# Mutating a minibinder against a GntR family regulator

The target is a DNA-binding GntR family transcriptional regulator from Actinomycetes, and the sequence shown may be a single domain of it.

Target sequence: MSVPRALDRLEQGGQLAERTYEAVKSAILVNRLPPGTPLSVPELARQLGVSRSPVREAVQRLIYDGLATHAPNRGAEVSRVDIDDLRQLYLVREQLEGLAARLATEHLDADSLAGLREILAEHEAALATSSGEDILAHIDLDRRFHRTLRELAANPHLTAALEPMAGRSHFALHSLWRSPDAPRLALDEHRQIVEAMVAGDPELAAEAARRHIARLRTRLSQAKPLSPDPVGRRRRTNGPSVR

Starting binder sequence: SLDFDLFNDEDFDEFAEILHRILVAFAGIDISEEEFERRMEEFRDEAIRRGQTRDQLIINFLYSLP

Computed backbone of the complex, before any changes:
């Protein structure tokens, strides 16, 4: 005999879309839903036993964040990786993250500085505990660092431009963090940005941020291309192969 | 961000149910609801003991799945 589903309360309270969004996002970020995975609103609504409206809302948020894309006649799917597209995206991201660091320097205070330093300390601690799971931790730390800068920059147009780029950038980070040196290099680069901000030099902070993104772009260009049949990864029938 | 409380039983149960259904629907995992819930609860208990964040709990749990 089934107990009444907890999800009935979520749907009645209007929170189901937010909970669904976060769960799908988490699964995407750890590659449990790999690039190209169909995100069928009817199927998920059926599995959850709820109406389609809150599920559709969640998927729309994933698309806004760059974690999913709308494919004509096929609905939504987890965003695909295209290395040339990512390199072009990083050229734009370079300039915008520079602006974010400049503006963030102008708004830096004790609380926001403490927050940035906490992220750097977590990053240093993660380097001390080497494991196969460090990649996911480093992706999270990178995302939080840049998000903190964007929030401190306090420019809604800049946030709107960068948020979708952050989602798509997550797919590149699985390849980038496989290099043994990459996590240490990123930490040093993040420290240079914070040091410039502490010095009260917005142009230096902008330059440090641009340099950091340019170095990530260079590392991405040097990363091994995804193969059509990567070791330990399940192949998706409806996704293009990336070489 | 997500508005559930790691230590609130209703929020945790709701998130666990949604996550299970997403993985069944989209990733094709073959794990019973009972086993999924038991493993989620083990990871919740560990997260509480170690002072892990909600995101750390979710990442560690998802990584642990077959």
């Amino acid at each position: 005999m089934s107990v009444p589903r907890a999800l009935d309360r979520l749907e009645q309270g209007g929170q189901l879309a937010e909970r669904t969004y976060e769960a799908v996002k988490s699964a995407i970020l750890v590659n449990r839903l790999p690039p190209g995975t169909p995100l069928s609103v009817p199927e998920l609504a059926r599995q959850l036993g709820v109406s389609r409206s809150p599920v559709r809302e969640a998927v729309q948020r994933l698309i806004y964040d760059g974690l999913a894309t709308h494919a004509p006649n096929r609905g939504a799917e987890v965003s695909r990786v295209d290395i040339d597209d990512l390199r072009q995206l990083y050229l734009v991201r370079e300039q915008l993250e520079g602006l974010a660091a400049r503006l963030a320097t102008e708004h830096l205070d004790a609380d926001s500085l403490a927050g940035l330093r906490e992220i750097l300390a977590e990053h240093e601690a993660a380097l001390a505990t080497s494991s196969g799971e460090d990649i996911l931790a480093h992706i999270d730390l990178d995302r939080r660092f840049h998000r903190t800068l964007r929030e401190l920059a306090a420019n809604p147009h800049l946030t709107a431009a960068l948020e979708p780029m952050a989602g798509r950038s997550h797919f590149a980070l699985h390849s980038l963090w496989r290099s043994p040196d990459a996590p240490r290099l990123a930490l040093d680069e993040h420290r240079q940005i914070v040091e410039a901000m502490v010095a009260g030099d917005p142009e230096l902070a902008a330059e440090a941020a641009r340099r950091h993104i340019a170095r990530l772009r260079t590392r991405l260009s040097q990363a091994k291309p995804l193969s059509p049949d990567p070791v330990g990864r399940r192949r998706r029938t409806n996704g293009p192969s990336v070489r | 961000s997500l508005d559930f409380d790691l230590f609130n039983d209703e929020d945790f149960d709701e998130f666990a149910e949604i996550l299970h259904r997403i993985l069944v629907a989209f990733a094709g995992i073959d794990i019973s609801e009972e086993e999924f819930e038991r493993r989620m609860e083990e990871f919740r208990d560990e997260a509480i003991r170690r002072g892990q964040t909600r995101d750390q709990l979710i990442i560690n749990f998802l990584y642990s799945l077959p």

Nothing was tested at the bench: all structures and binding effects below are a model's predictions.

## Round 1: R21N and A27W

With R21N and A27W together in its first helix, the binder was less likely to bind, by the model. Neither the starting design nor the mutant could be placed reliably on the target, so no contacts explained the decline, and neither mutation could be singled out. The starting design remained the template.

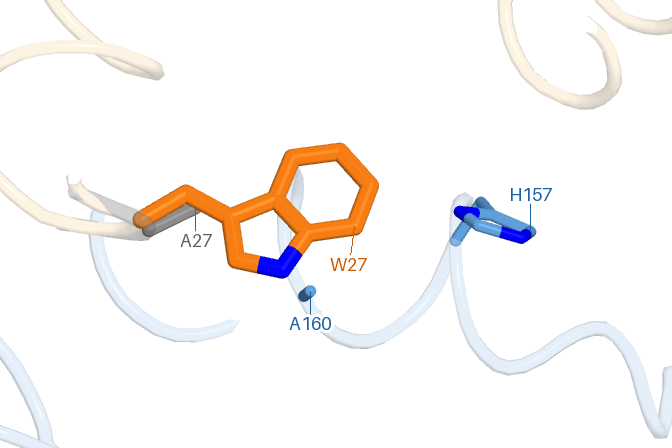
A27W near target H157 and A160, with the old binder laid onto the new pose; in the close-ups, old side chains are gray, new ones orange and target residues blue. Here and below, any dashes link polar atoms that lie close in one sampled model; the text goes by what most predictions agree on, which may be fewer bonds.

## Round 2: Y63R

Y63R, in the third helix, made binding far more likely in the model. With tyrosine there, the binder's placement had been uncertain. With arginine, a pose emerged in which R63 formed a salt bridge to D134 in a target loop. That loop also carries E133, so a long, positive side chain plausibly suited it better than a neutral ring. This mutant became the template.

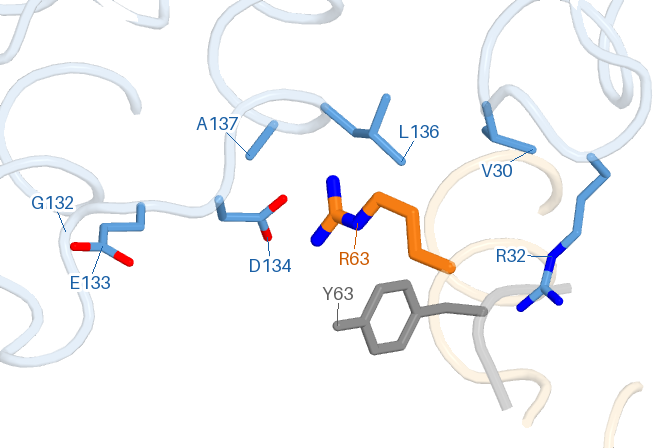
Y63R with target V30, R32, E133, D134 and L136.

## Round 3: F26Y

The model judged the F26Y mutant much less likely to bind. In the template, F26 of the first helix rested against target E43, L44 and Q47, whereas the mutant had no dependable pose. Tyrosine adds only a hydroxyl, but that group is costly to bury without a hydrogen-bond partner, which may have been the difficulty. F26 was kept.

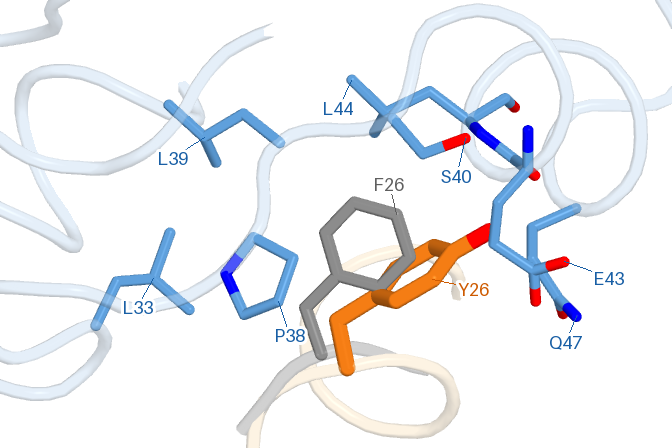
F26Y near target L33, L39, E43, L44 and Q47, with the variant laid onto the earlier design's pose.

## Round 4: I59N

Predicted binding became more likely with I59N, in the third helix. Isoleucine had touched target V30 and D140, while asparagine lay against V30 and L136. A small polar side chain may have been easier to accommodate near the acidic part of this surface, though the contacts did not settle the reason. The gain came despite binder D55 now lying near target D140, an unfavorable pairing of negative charges. I59N joined Y63R in the template.

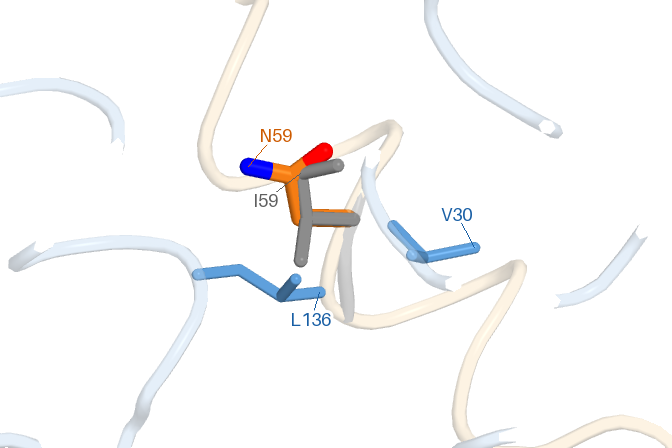
I59N with target V30 and L136, the old binder laid onto the new pose.

## Round 5: I22F

After I22F, the binder was far less likely to bind, according to the model. I22, in the first helix, had nestled among target A23, V24 and L44. The mutant adopted a different pose, with F22 against target L89 and M165 instead. The original hydrophobic patch probably had room for isoleucine but not for a rigid aromatic ring. The template stayed as it was.

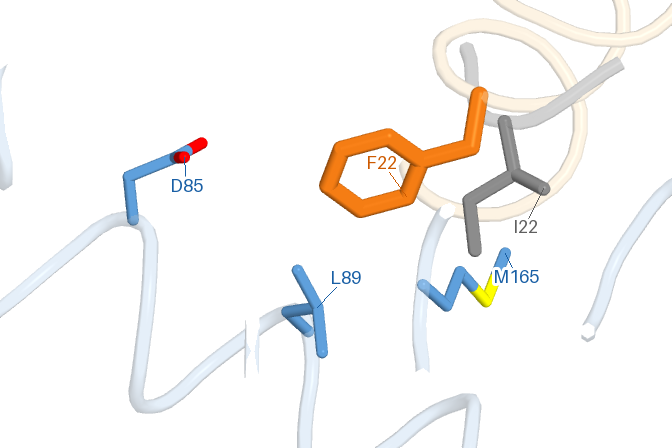
I22F with target D85, L89 and M165, the old binder laid onto the new pose.

## Round 6: E37R and D55Y

Together, E37R and D55Y raised the modelled likelihood of binding. Position 37, in the second helix, made no lasting contact with the target as either residue. At position 55, in the third helix, aspartate had sat close to the similarly charged target D140. Tyrosine removed that repulsion, hydrogen-bonded to D140 and lay against target L136, A137 and D140.

Elsewhere, binder Q52 gained a hydrogen bond to the backbone of target T129, binder L2 replaced F4 against target E22, and binder D3 approached the negative target E18. The contacts suggested a role for Y55, but neither mutation was tested alone. Both were carried into the new template.

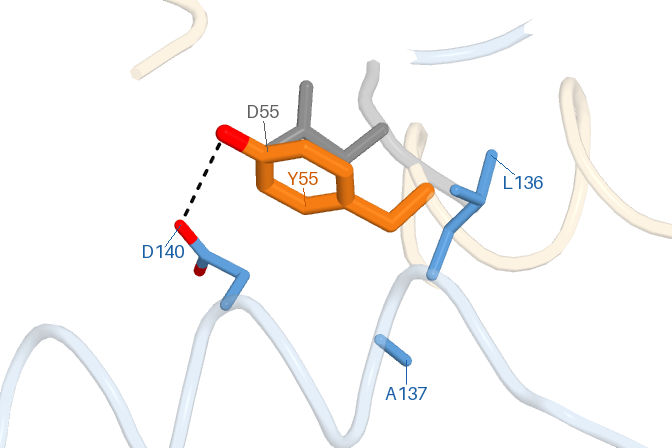
D55Y with target L136, A137 and D140.

## Round 7: F26E

F26E left the binder much less likely to bind in the prediction. In the current template, F26 sat among target L33, L39, S40 and L44, a largely hydrophobic group. With glutamate, the model could no longer place the binder with confidence. Burying a charge among leucines is expensive, and together with F26Y, this suggested a site that wanted a wholly nonpolar side chain. The mutation was discarded.

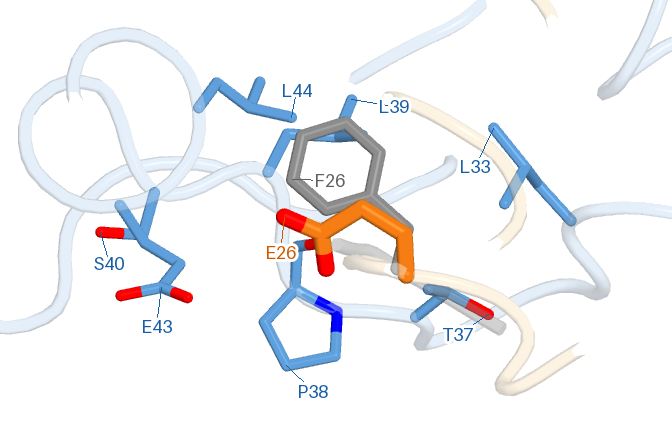
F26E with target L33, L39, S40, E43 and L44.

## Round 8: A27N

By the model, the A27N mutant was about as likely to bind as the template. A27, in the first helix, had only grazed target R32 and L33. Asparagine hydrogen-bonded to both the backbone and the side chain of R32. Such bonds replace ones that the same groups could make with water, which may be why they brought no clear benefit. Alanine stayed.

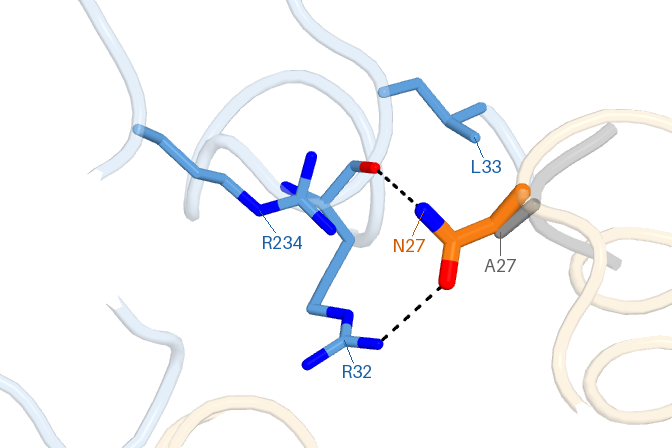
A27N with target R32, L33 and R234.

## Round 9: N60D

The predicted chance of binding hardly moved with N60D, in the third helix. N60 had hydrogen-bonded to target S131, while aspartate found no consistent partner. Binder R50 and Q52 also lost their hydrogen bonds to S131, and binder R63 no longer leaned on target E133. The bonds to this loop serine therefore seemed dispensable. The template kept N60.

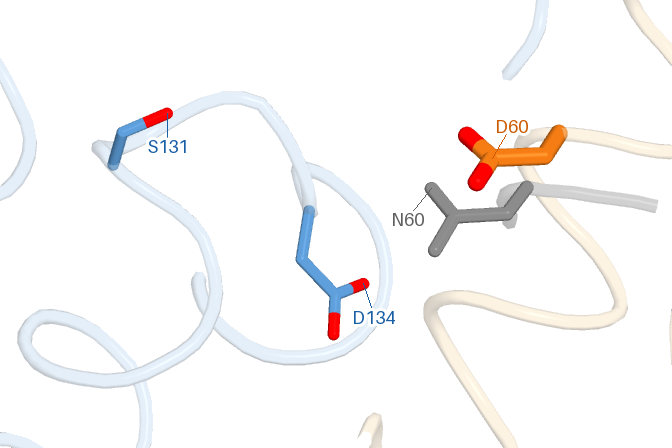
N60D with target S131 and D134.

## Round 10: N59F

N59F sharply lowered the likelihood of binding, as modelled. In the current template, N59 hydrogen-bonded to the backbone of target E133 and I135 and touched D134 and L136. Phenylalanine, whose side chain cannot form those bonds, met target L29, V30 and L136 instead. The first helix was affected too: binder I22 lost target L44, binder R21 and V24 lost target Q47, and R21 came near the positive target R5.

Asparagine had now outperformed both isoleucine and phenylalanine, suggesting that a compact side chain able to bond to the loop backbone mattered more here than hydrophobic surface. N59 was retained.

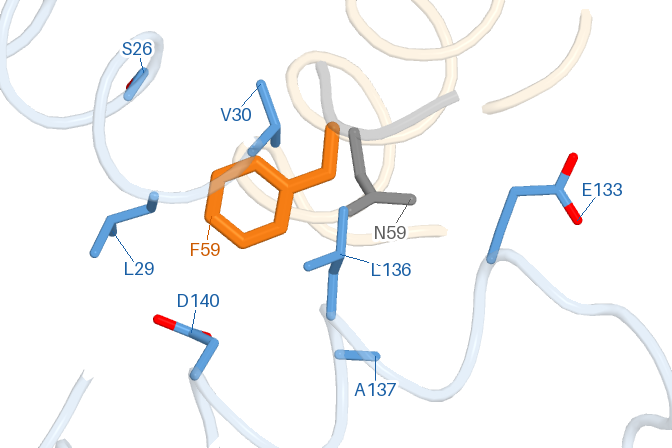
N59F with target L29, V30, E133, L136 and D140.

## Round 11: I18Y

With I18Y, in the first helix, the model found binding far less likely. Isoleucine had fitted between target L7, R19 and L48, and tyrosine kept R19 and L48 but lost L7. Binder E10 also lost its salt bridge to target R9, while binder E14 and E17 parted from target L10 and L7, respectively. New contacts, including binder E14 with target R19, did not compensate. The larger ring may have pushed the target's N-terminal segment away from the binder. The template was unchanged.

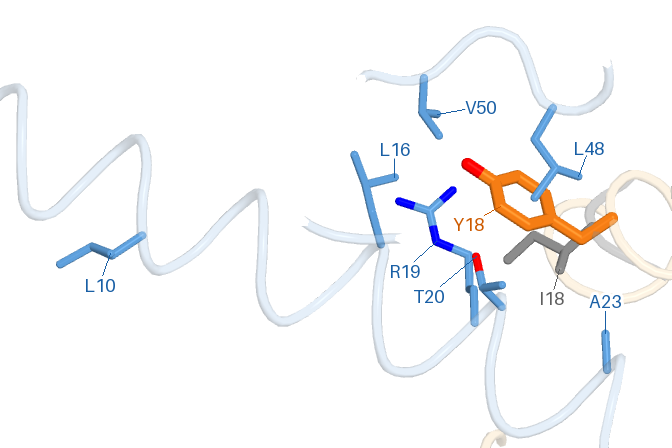
I18Y with target L10, L16, R19, A23 and L48.

## Round 12: L2A and F4L

Pairing L2A with F4L in the N-terminal loop left the binder roughly as likely to bind, by the model. Alanine gave up the contact that L2 had made with target E22, while L4 lay against target R19 as F4 had. Binder D3 moved away from the negative target E18, and binder A25 lost touch with target E43. Smaller side chains seemed tolerable here, although opposing effects could have cancelled. Neither mutation was adopted.

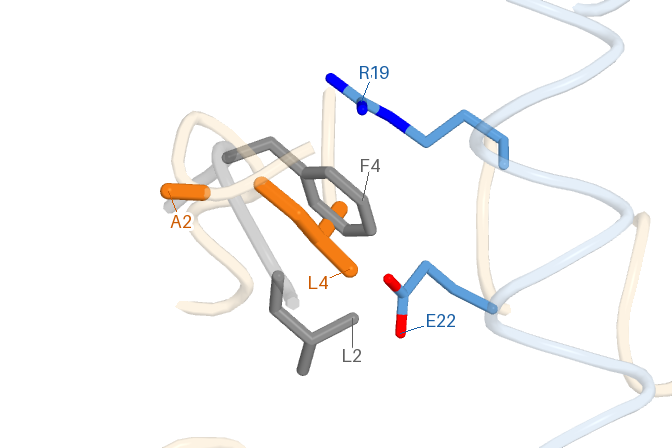
F4L and L2A with target R19 and E22.

## Round 13: E10A

E10A made no real difference to how likely the model considered binding. Glutamate, early in the first helix, had formed a salt bridge with target R9, and alanine made no stable contact. The bridge may have been expendable because binder E14 also paired with R9 in the template. Its loss alone was therefore an unlikely explanation for the I18Y result. E10 remained.

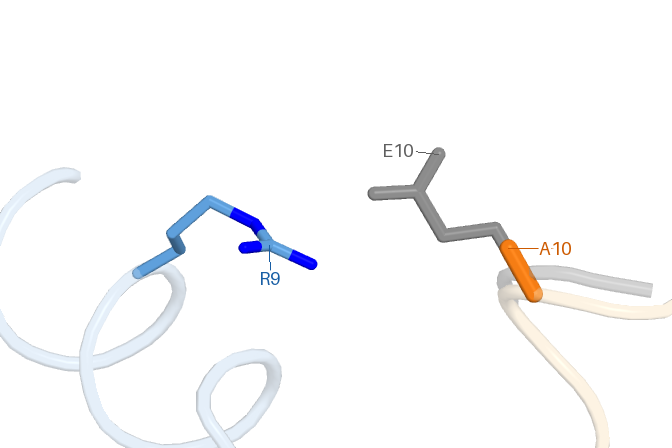
E10A with target R9.

## Round 14: F4P

Binding was predicted to be much less likely with F4P. Proline lost the contact that F4 had made with target R19, and binder L2 came away from target E22. Farther off, binder R21 and V24 stopped resting against target Q47, although R21 gained a hydrogen bond to its backbone and moved near target R5.

Leucine at position 4 had preserved the R19 contact. Proline is shorter and restricts the backbone, so it may have both missed R19 and redirected the loop. F4 stayed in the template.

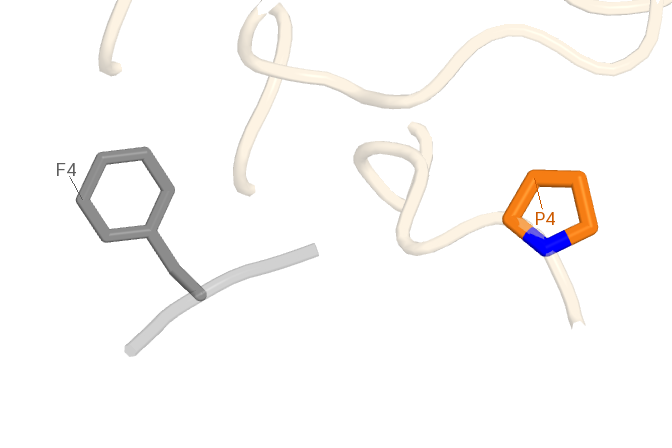
F4P, with the old binder laid onto the new pose and no target residue close enough to be drawn.

## Round 15: L65M

The L65M mutant, altered in the C-terminal loop, was about equally likely to bind in the model. Both leucine and methionine hydrogen-bonded to target R32 through their backbone, which probably explained the tolerance for a similar side chain. Binder L62 gained a backbone bond to R32, and binder A25 lost target E43. The mutation was not carried forward.

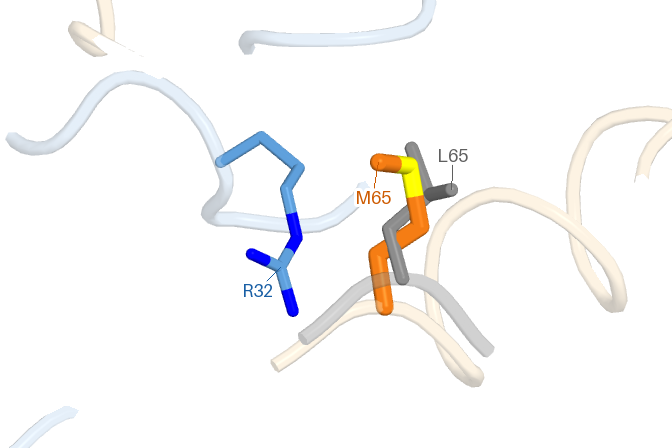
L65M with target R32.

## The final design

The best design was the template from round 6, carrying E37R, D55Y, I59N and Y63R. By the model, it was far more likely to bind than the starting design, and its interface was predicted with confidence.

Final binder sequence: SLDFDLFNDEDFDEFAEILHRILVAFAGIDISEEEFRRRMEEFRDEAIRRGQTRYQLINNFLRSLP

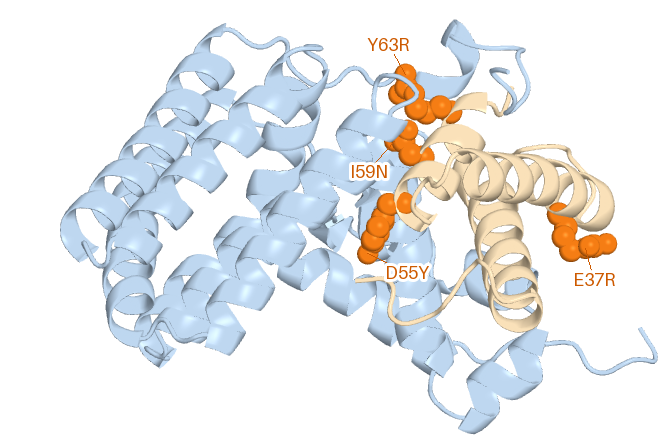
The whole final complex, with the target pale blue, the binder pale orange and the side chains that differ from the start as orange spheres.

## What the predictions favored

On the binder's first helix, the predictions favored closely fitting nonpolar side chains: I18 against target L7, R19 and L48, I22 against target A23, V24 and L44, and F26 among target L33, L39 and L44. In the N-terminal loop, position 4 appeared to need a hydrophobic side chain that reached target R19, such as phenylalanine or leucine.

On the third helix, they favored polar partners for the target's acidic stretch from E133 to D140. R63 supplied a positive charge, pairing first with target D134 and finally with E133, and N59 bonded to the loop backbone. Y55 offered a ring and a hydroxyl beside target L136 and D140, though it was only tested together with E37R. Adding hydrogen bonds at binder position 27, or losing the polar contacts at 10 and 60, mattered little.

The predictions argued against aromatic rings at binder positions 18 and 22, a hydroxyl or negative charge at 26, large hydrophobic side chains at 59, and proline at 4.